User: The target is the Streptococcus phage tail assembly chaperone G.

Target sequence: MSKLKITIKNKYGEEEVRRSKEITARDYRDFLVLRKKTESEEVDAVEVFDLELEFIVGLFEDVTVDELLDYTDYRQIYEIYLKVYEHLVGGGSDDEEGKK

Starting nanobody, numbered sequentially: QVQLAETGGGLVQPGGARTLSCAASESVLIFSSVGWYRQAPGKPRELVAEIKSNGRINYGDSLKGRFTISRDNAANTVNLQMNNLAPEDTALYYCNAELKALGGLYEYWGQGTQVTVSS

Structure prediction before any mutation:
């Protein structure tokens, strides 16, 4: 399984790179469950936000939700989300991304 | 940052066919909806076709039967096959994508590609 790298900010505003754990089939299954929930028209926005952050953090041993909420700005969290999501849906199995 | 780029526009004769392609900077699979809109001079922008994340396809009311939307995961594109084109199909065609993420809805548009149907 491929690994993922993200950049977060620490309490001093400095950028740090974090590497994911080995991403397992269970992680992928949990992602699919999450995706189905986020596509529901009845999902509370705060609940979805929290679930998505918990999923992202769960892919790493050295990232916490408080770390992201307190030190990493929202735009950067959005970019982290896009990178994680793309890694799981398109980049990891049979990817045209590798040709770039 | 999500970017969408349309190709395939140009001049076409009445009765002709054309395929438009939309390339995305991220996997097209991340979007809750991706598809095509068009805007003719003096008219409002209208849906041509869209693919939902669950695979459901919706077509605009006036376009059913002549246009086919498809997603090419290997090429990472969303394509619009247009058949039996008529002058009323002349318009600027836009790729559009919606992403549901982090409790919000994010919408992206390409720059558009012109299709002109004339003899």
């Amino acid at each position: 399984m491929s690994k993922l790298k993200i950049t977060i900010k620490n309490k001093y505003g400095e950028e740090e790179v974090r590497r994911s754990k080995e991403i397992t089939a269970r992680d992928y299954r949990d992602f699919l469950v999450l995706r189905k929930k986020t596509e529901s028209e009845e999902v509370d926005a705060v609940e979805v936000f929290d679930l998505e952050l918990e999923f992202i953090v769960g892919l790493f041993e050295d990232v916490t939700v408080d770390e992201l909420l307190d030190y990493t700005d929202y735009r950067q969290i959005y970019e982290i989300y896009l990178k994680v999501y793309e890694h799981l849906v398109g980049g990891g199995s049979d990817d045209e991304e590798g040709k770039k | 940052q999500v970017q969408l780029a349309e190709t395939g526009g140009g001049l076409v004769q009445p009765g002709g066919a054309r395929t438009l392609s939309c390339a995305a900077s991220e996997s097209v699979l991340i979007f809750s909806s991706v598809g095509w809109y068009r805007q003719a001079p003096g008219k409002p922008r209208e849906l041509v076709a869209e693919i939902k994340s669950n695979g459901r396809i919706n077509y605009g009311d006036s376009l059913k039967g002549r246009f086919t939307i498809s997603r090419d995961n290997a090429a990472n594109t969303v394509n619009l096959q247009m058949n039996n084109l008529a002058p009323e199909d002349t318009a600027l065609y836009y790729c559009n994508a919606e992403l549901k993420a982090l409790g919000g809805l994010y919408e992206y548009w390409g720059q558009g590609t012109q299709v002109t149907v004339s003899s």

Expert: Every structure and binding outcome here is a computed prediction, with no measurement behind it.

User: In the binder's CDR3, L102 nestles among target F49, Y74, I77, Y78 and Y81, with a backbone hydrogen bond to E52. Binder Y106 hydrogen-bonds to target Y74 and leans on Y78. Is L102K+Y106F predicted to outperform the starting template?

Expert: No, it underperforms in the prediction, so the template stays. No reliable binding arrangement emerges. Burying a charged lysine among aromatic rings is the likely problem, though the two mutations are not tested separately.

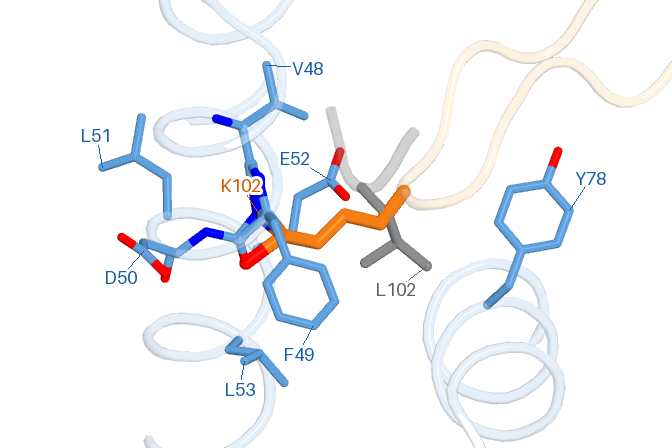
Binder L102K is shown near target F49, E52 and Y78, with the old side chain gray, the new one orange and target residues blue. Throughout, dashed lines are the polar contacts of just the one model drawn; a bond that most other predictions lack is treated as absent in the text.

User: Binder L29, in CDR1, touches target V89 and makes a backbone hydrogen bond to R35. Binder K100, in CDR3, only grazes the target around T38 and E39. Is L29A+K100R predicted to be the better binder?

Expert: No, it is predicted comparable, and neither mutation is kept. A29 retains both contacts, suggesting that leucine's bulk is dispensable. R100 rests against target E39, while binder I30 loses contact with target E86.

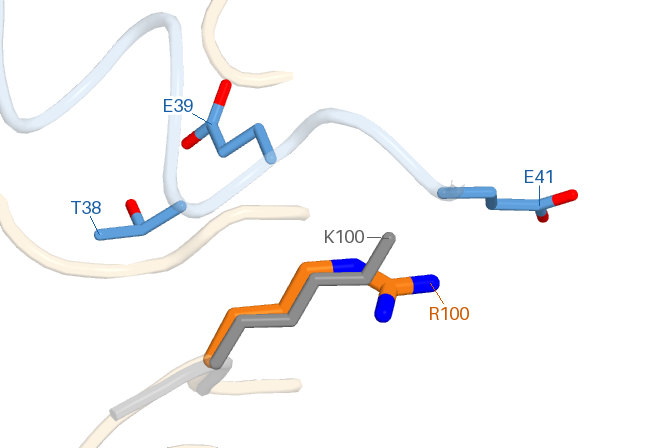
Binder K100R is shown beside target T38, E39 and E41.

User: Binder I30, in CDR1, lies against target Y85 and E86, while binder K100 skims the surface near target E39. Which predicted label fits I30V+K100Y: beneficial, detrimental or neutral?

Expert: Beneficial, and this variant becomes the template. V30 keeps both neighbors and adds a backbone hydrogen bond to target R35. Y100 lies across target T38 and E39, its backbone bonding to Y81. Binder S32 also gains a hydrogen bond to target E39, and binder L99 reaches target Y81. The smaller valine and broad ring may together seat the loops more snugly.

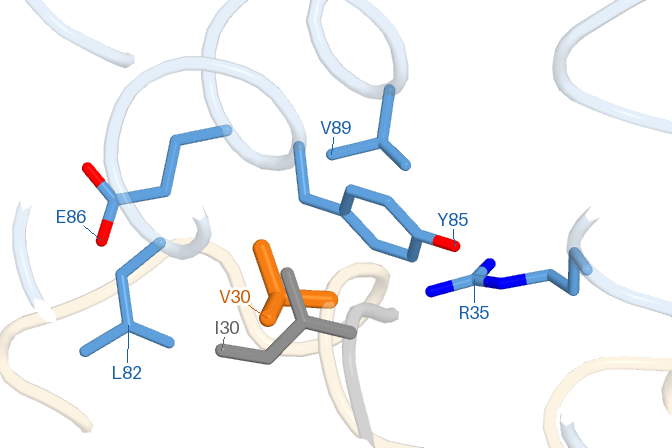
Binder I30V is shown with target R35, Y85 and E86.

User: E26D+Y100N changes binder E26, which sits in CDR1 against the like-charged target E86, and removes the ring covering target T38 and E39. Is it expected to bind less well than the template?

Expert: Yes, far less well, and the model cannot place it with confidence. Aspartate preserves the potential charge repulsion, while asparagine probably covers too little of the surface that tyrosine occupies.

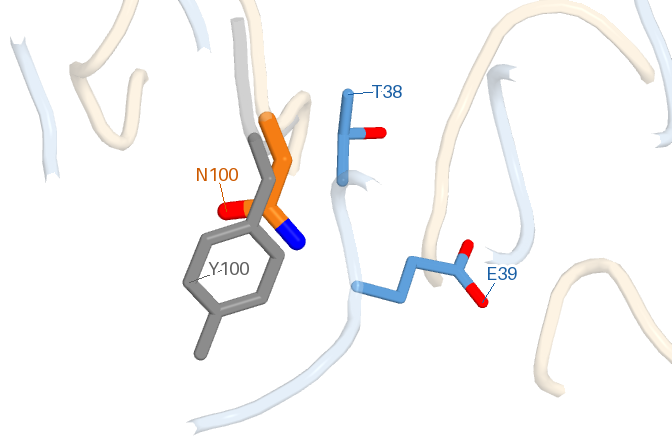
Binder Y100N is shown next to target T38 and E39.

User: Binder Y100 meets target T38 and E39, and its loop neighbor A101 touches target Y81. Is there any predicted binding benefit from Y100K+A101N?

Expert: None. It is a large predicted liability, with no dependable complex to inspect. The starting design accommodates K100, so suspicion also falls on asparagine, which may be too large and polar for alanine's place against the ring.

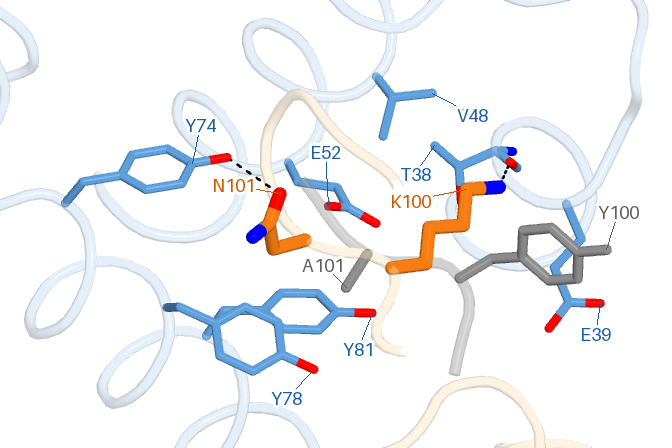
Binder Y100K+A101N is shown with target T38, E39 and Y81.

User: Binder E26 abuts target E86, and G103 in CDR3 just brushes target A45, V48, F49 and E52. Does E26N+G103R outperform the template in modelled binding?

Expert: No, it underperforms by a wide margin, and its placement is uncertain. Removing a negative charge should ease repulsion, so arginine is the likelier culprit. Glycine may allow a close approach or a loop shape that a long side chain prevents.

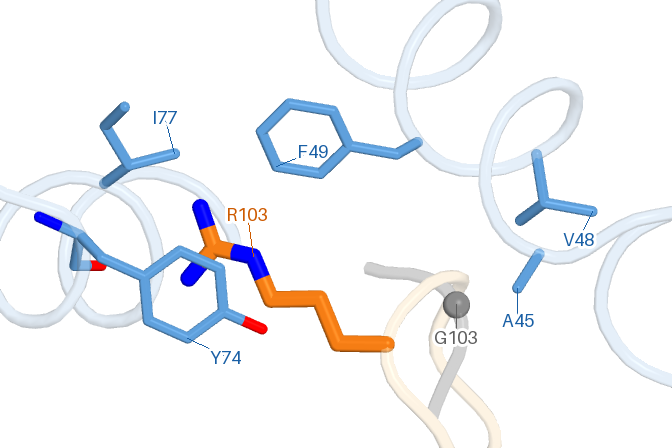
Binder G103R is laid onto the template's pose near target A45, V48 and F49.

User: A101V+G103S enlarges two small binder residues, one against target Y81 and the other skirting target V48 and F49. Is this predicted to be the better binder?

Expert: No, it is predicted far worse, and no convincing fit appears. Even modest additions on both sides of binder L102 may crowd the loop, although either mutation could account for the loss.

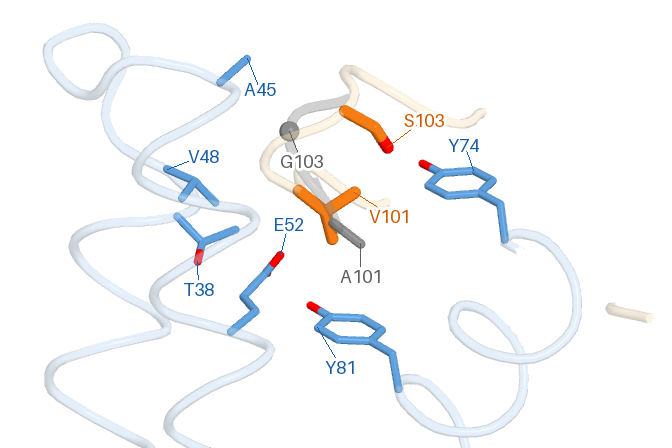
Binder A101V+G103S is overlaid on the template's pose beside target V48, E52 and Y81.

User: In CDR1, E26 contacts target E86, while binder S32 touches and hydrogen-bonds to target E39. Is E26A+S32R predicted to be beneficial, detrimental or neutral?

Expert: Detrimental, with the new contacts unresolved. Arginine near glutamate sounds attractive, but it may overshoot a partner that the short serine already reaches. Losing the contact made by binder E26 could also matter.

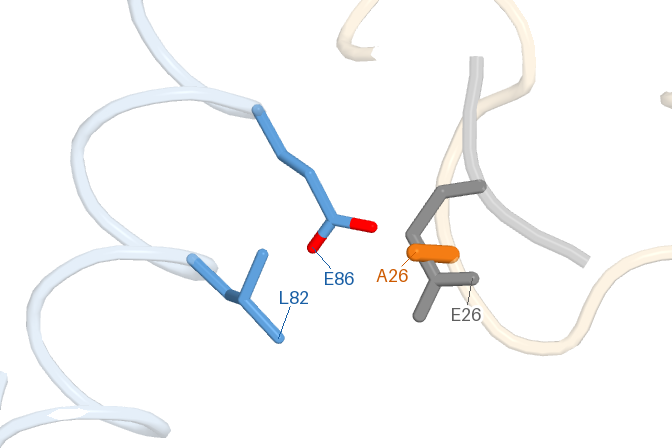
Binder E26A is shown near target L82 and E86.

User: Binder V30 contacts target R35, Y85 and E86, and binder L102 fills the aromatic patch around target F49 and Y78. Is V30I+L102A expected to bind less well than the template?

Expert: Yes, much less well, and it lacks a trustworthy docked structure. I30 is tolerated in the starting design, so the larger cost probably comes from alanine leaving the hydrophobic patch unfilled.

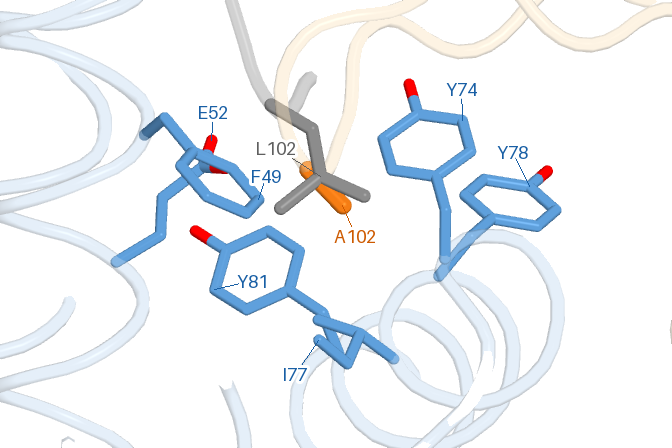
Binder L102A is shown among target F49, Y74, I77, Y78 and Y81.

User: Binder E26 faces target E86, and binder V30 rests on target Y85 and E86. Does E26R+V30Q bring any predicted binding benefit?

Expert: None. It is a major liability in the model, which leaves its position unsettled and offers no evidence of a new salt bridge. Polar glutamine may suit the ring of target Y85 poorly, or arginine may be too bulky.

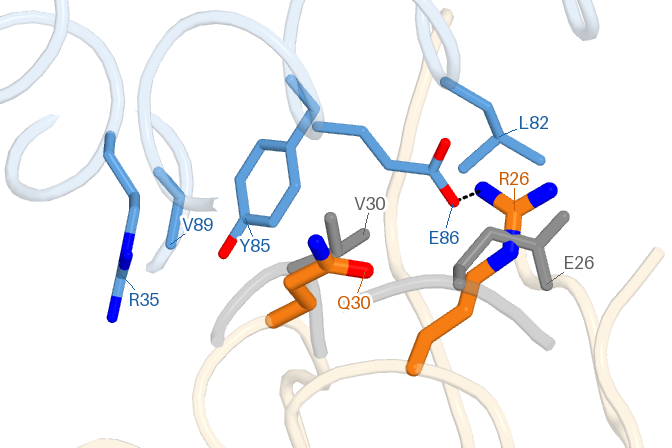
Binder E26R+V30Q is shown with target L82, Y85 and E86.

User: Binder S53, in CDR2, hydrogen-bonds to target E39, and binder Y106 engages target Y74 and Y78. Is S53Y+Y106Q computed to outperform the template?

Expert: No, it underperforms, and its computed contacts are too uncertain to read. Tyrosine probably cannot reproduce serine's short reach, while glutamine gives up an aromatic surface against target Y78.

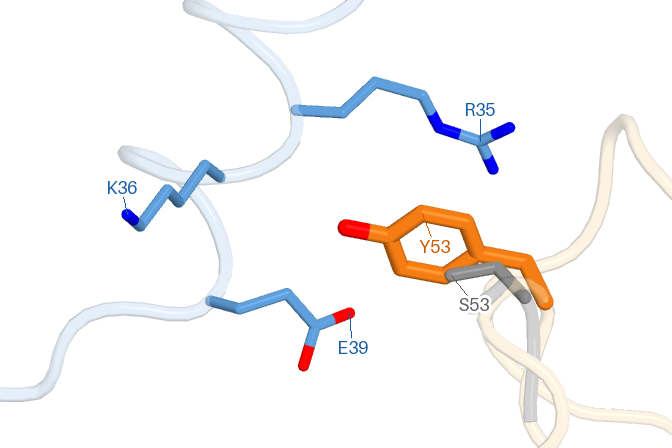
Binder S53Y is shown beside target R35, K36 and E39.

User: Binder Y100 covers target T38 and E39, and Y108 in CDR3 hydrogen-bonds to target Y78. Is Y100R+Y108W predicted to be the better binder?

Expert: No, it is predicted worse, without a well-defined binding mode. Tryptophan lacks tyrosine's hydroxyl, and a positive charge near target E39 may not compensate for the lost ring. That fits the earlier absence of a gain from L29A+K100R.

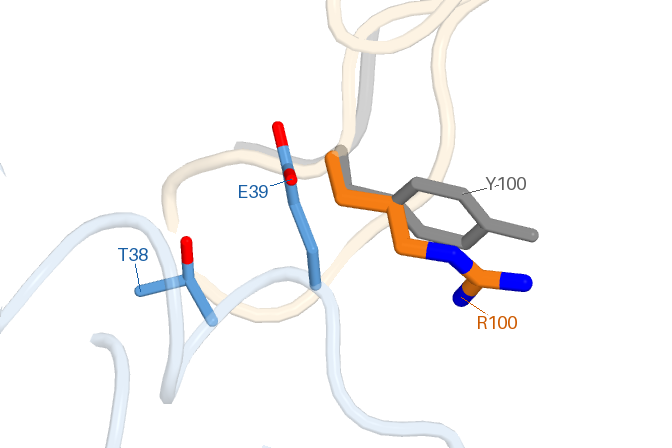
Binder Y100R is shown with target T38 and E39.

User: S27 in CDR1 has only glancing contact with target E86 and V89, and N54 in CDR2 has no consistent target partner. Choose a predicted label for S27G+N54D: beneficial, detrimental or neutral.

Expert: Beneficial, so both enter the template. G27 merely brushes target Y85 and V89, and D54 still lacks a steady partner, but the binder shifts. Its V28 gains a backbone hydrogen bond to target Y85, and its F31 meets the target's own F31 and L32. Binder L29 and V30 lose their bonds to target R35, and L29 leaves target V89. The mutated residues' contacts do not explain the gain; glycine's flexibility may help CDR1 resettle.

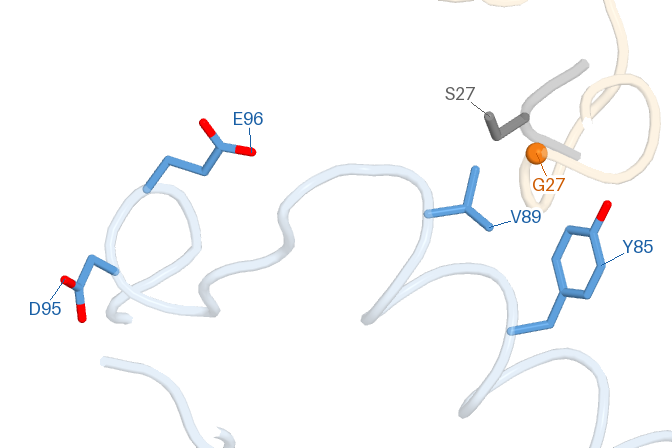
Binder S27G is shown near target Y85 and V89.

User: Binder L29 now grazes target Y85. Binder L102 sits among target F49, I77, Y78 and Y81, with backbone bonds to E52 and Y74. Is L29V+L102E expected to bind less well than the template?

Expert: Yes, far less well, with no credible complex predicted. Glutamate would bring negative charge into a hydrophobic patch beside target E52. Variants carrying lysine, alanine or glutamate here all lose ground, which suggests a need for nonpolar bulk.

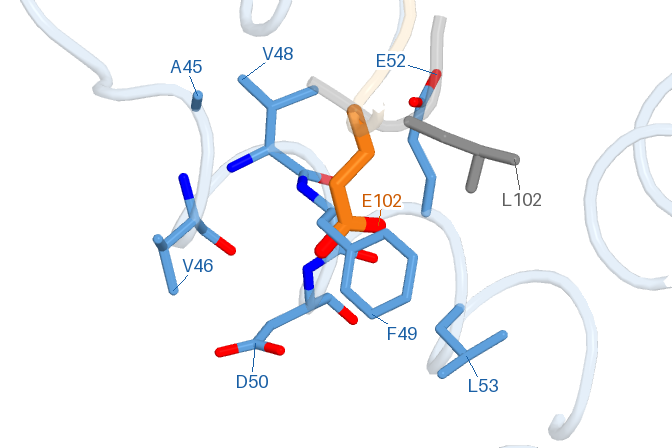
Binder L102E is superimposed on the template's pose near target V48, F49 and E52.

User: In CDR3, L99 now touches target Y85, while binder Y106 lies against target Y74 and Y78 and hydrogen-bonds to the former. Is there any predicted binding benefit from L99W+Y106F?

Expert: Yes, a large predicted benefit, making this the template. W99 spans target Y78, Y81, L82 and Y85, while F106 keeps only target Y78. The binder shifts again: its E26 meets target L82, and its L29 and V30 regain backbone bonds to target R35. The contacts recently gained by binder V28 and F31 disappear. Tryptophan's broad hydrophobic face plausibly drives the gain, but no variant isolates it.

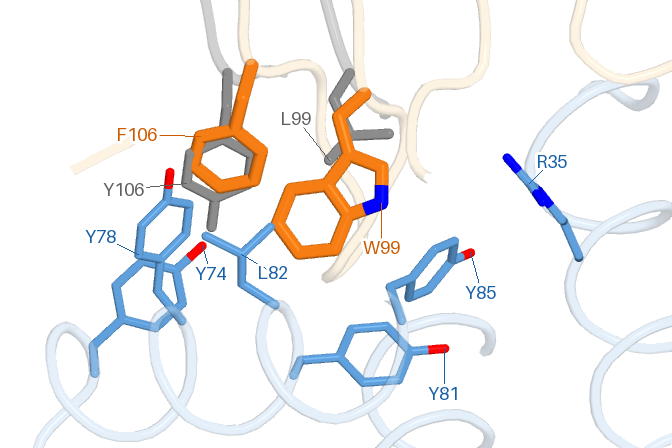
Binder L99W+Y106F is shown against target Y78, Y81, L82 and Y85.

User: Binder Y100 now rests on target E39, and binder F106 on target Y78. Does restoring the starting residues with Y100K+F106Y outperform the template in predicted binding?

Expert: No, it underperforms in the prediction, and the template stands. Y106 recovers its hydrogen bond to target Y74, but K100 hardly reaches the target. Binder G27, V30 and F31 gain contacts with target E86, G90 and L82, respectively. Meanwhile, binder V2 leaves target L82, and binder L29 and V30 lose their bonds to target R35. Those losses and the missing ring may outweigh the gains.

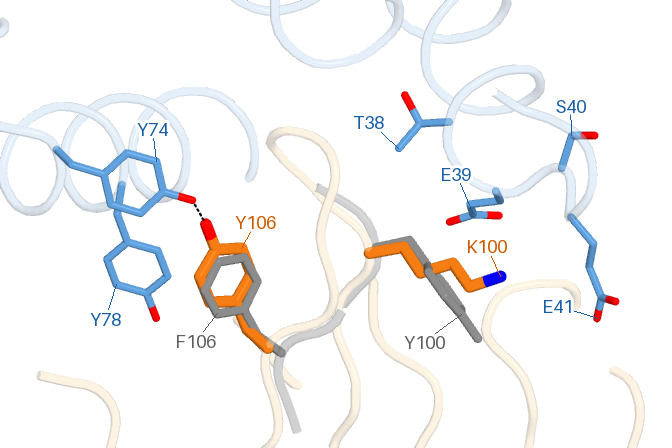
Binder Y100K+F106Y is shown with target T38, E39, Y74 and Y78.

User: Which design comes out best overall?

Expert: The one carrying S27G+I30V+N54D+L99W+K100Y+Y106F, which has a confidently modelled interface and is predicted to bind far better than the start.

Its sequence: QVQLAETGGGLVQPGGARTLSCAASEGVLVFSSVGWYRQAPGKPRELVAEIKSDGRINYGDSLKGRFTISRDNAANTVNLQMNNLAPEDTALYYCNAEWYALGGLFEYWGQGTQVTVSS

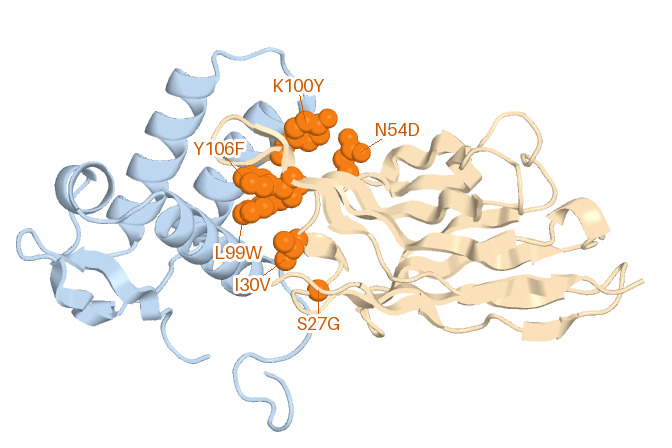
The whole final complex is shown with the target pale blue, the binder pale orange and side chains that differ from the start as orange spheres.

User: What does this target want from a binder?

Expert: The predictions favor a hydrophobic CDR3 against the target's tyrosine-rich helical surface, though paired mutations make each preference an inference. Binder W99 supplies a large ring across target Y78, Y81, L82 and Y85, and binder L102 fills the patch around target F49 and I77. Small A101 and G103 flank that leucine. Aromatic residues suit binder positions 100, against target E39, and 106 and 108, at target Y78, where Y108 supplies a hydrogen bond.

Around this core, the predictions favor compact binder V30 against target Y85, CDR1 backbone bonds to target R35, and short hydrogen-bonding serines at binder positions 32 and 53 for target E39. They argue against charging or truncating binder L102, enlarging its neighbors, swapping those serines for bulky residues, or trading the ring of binder Y100 for a charged or small polar side chain.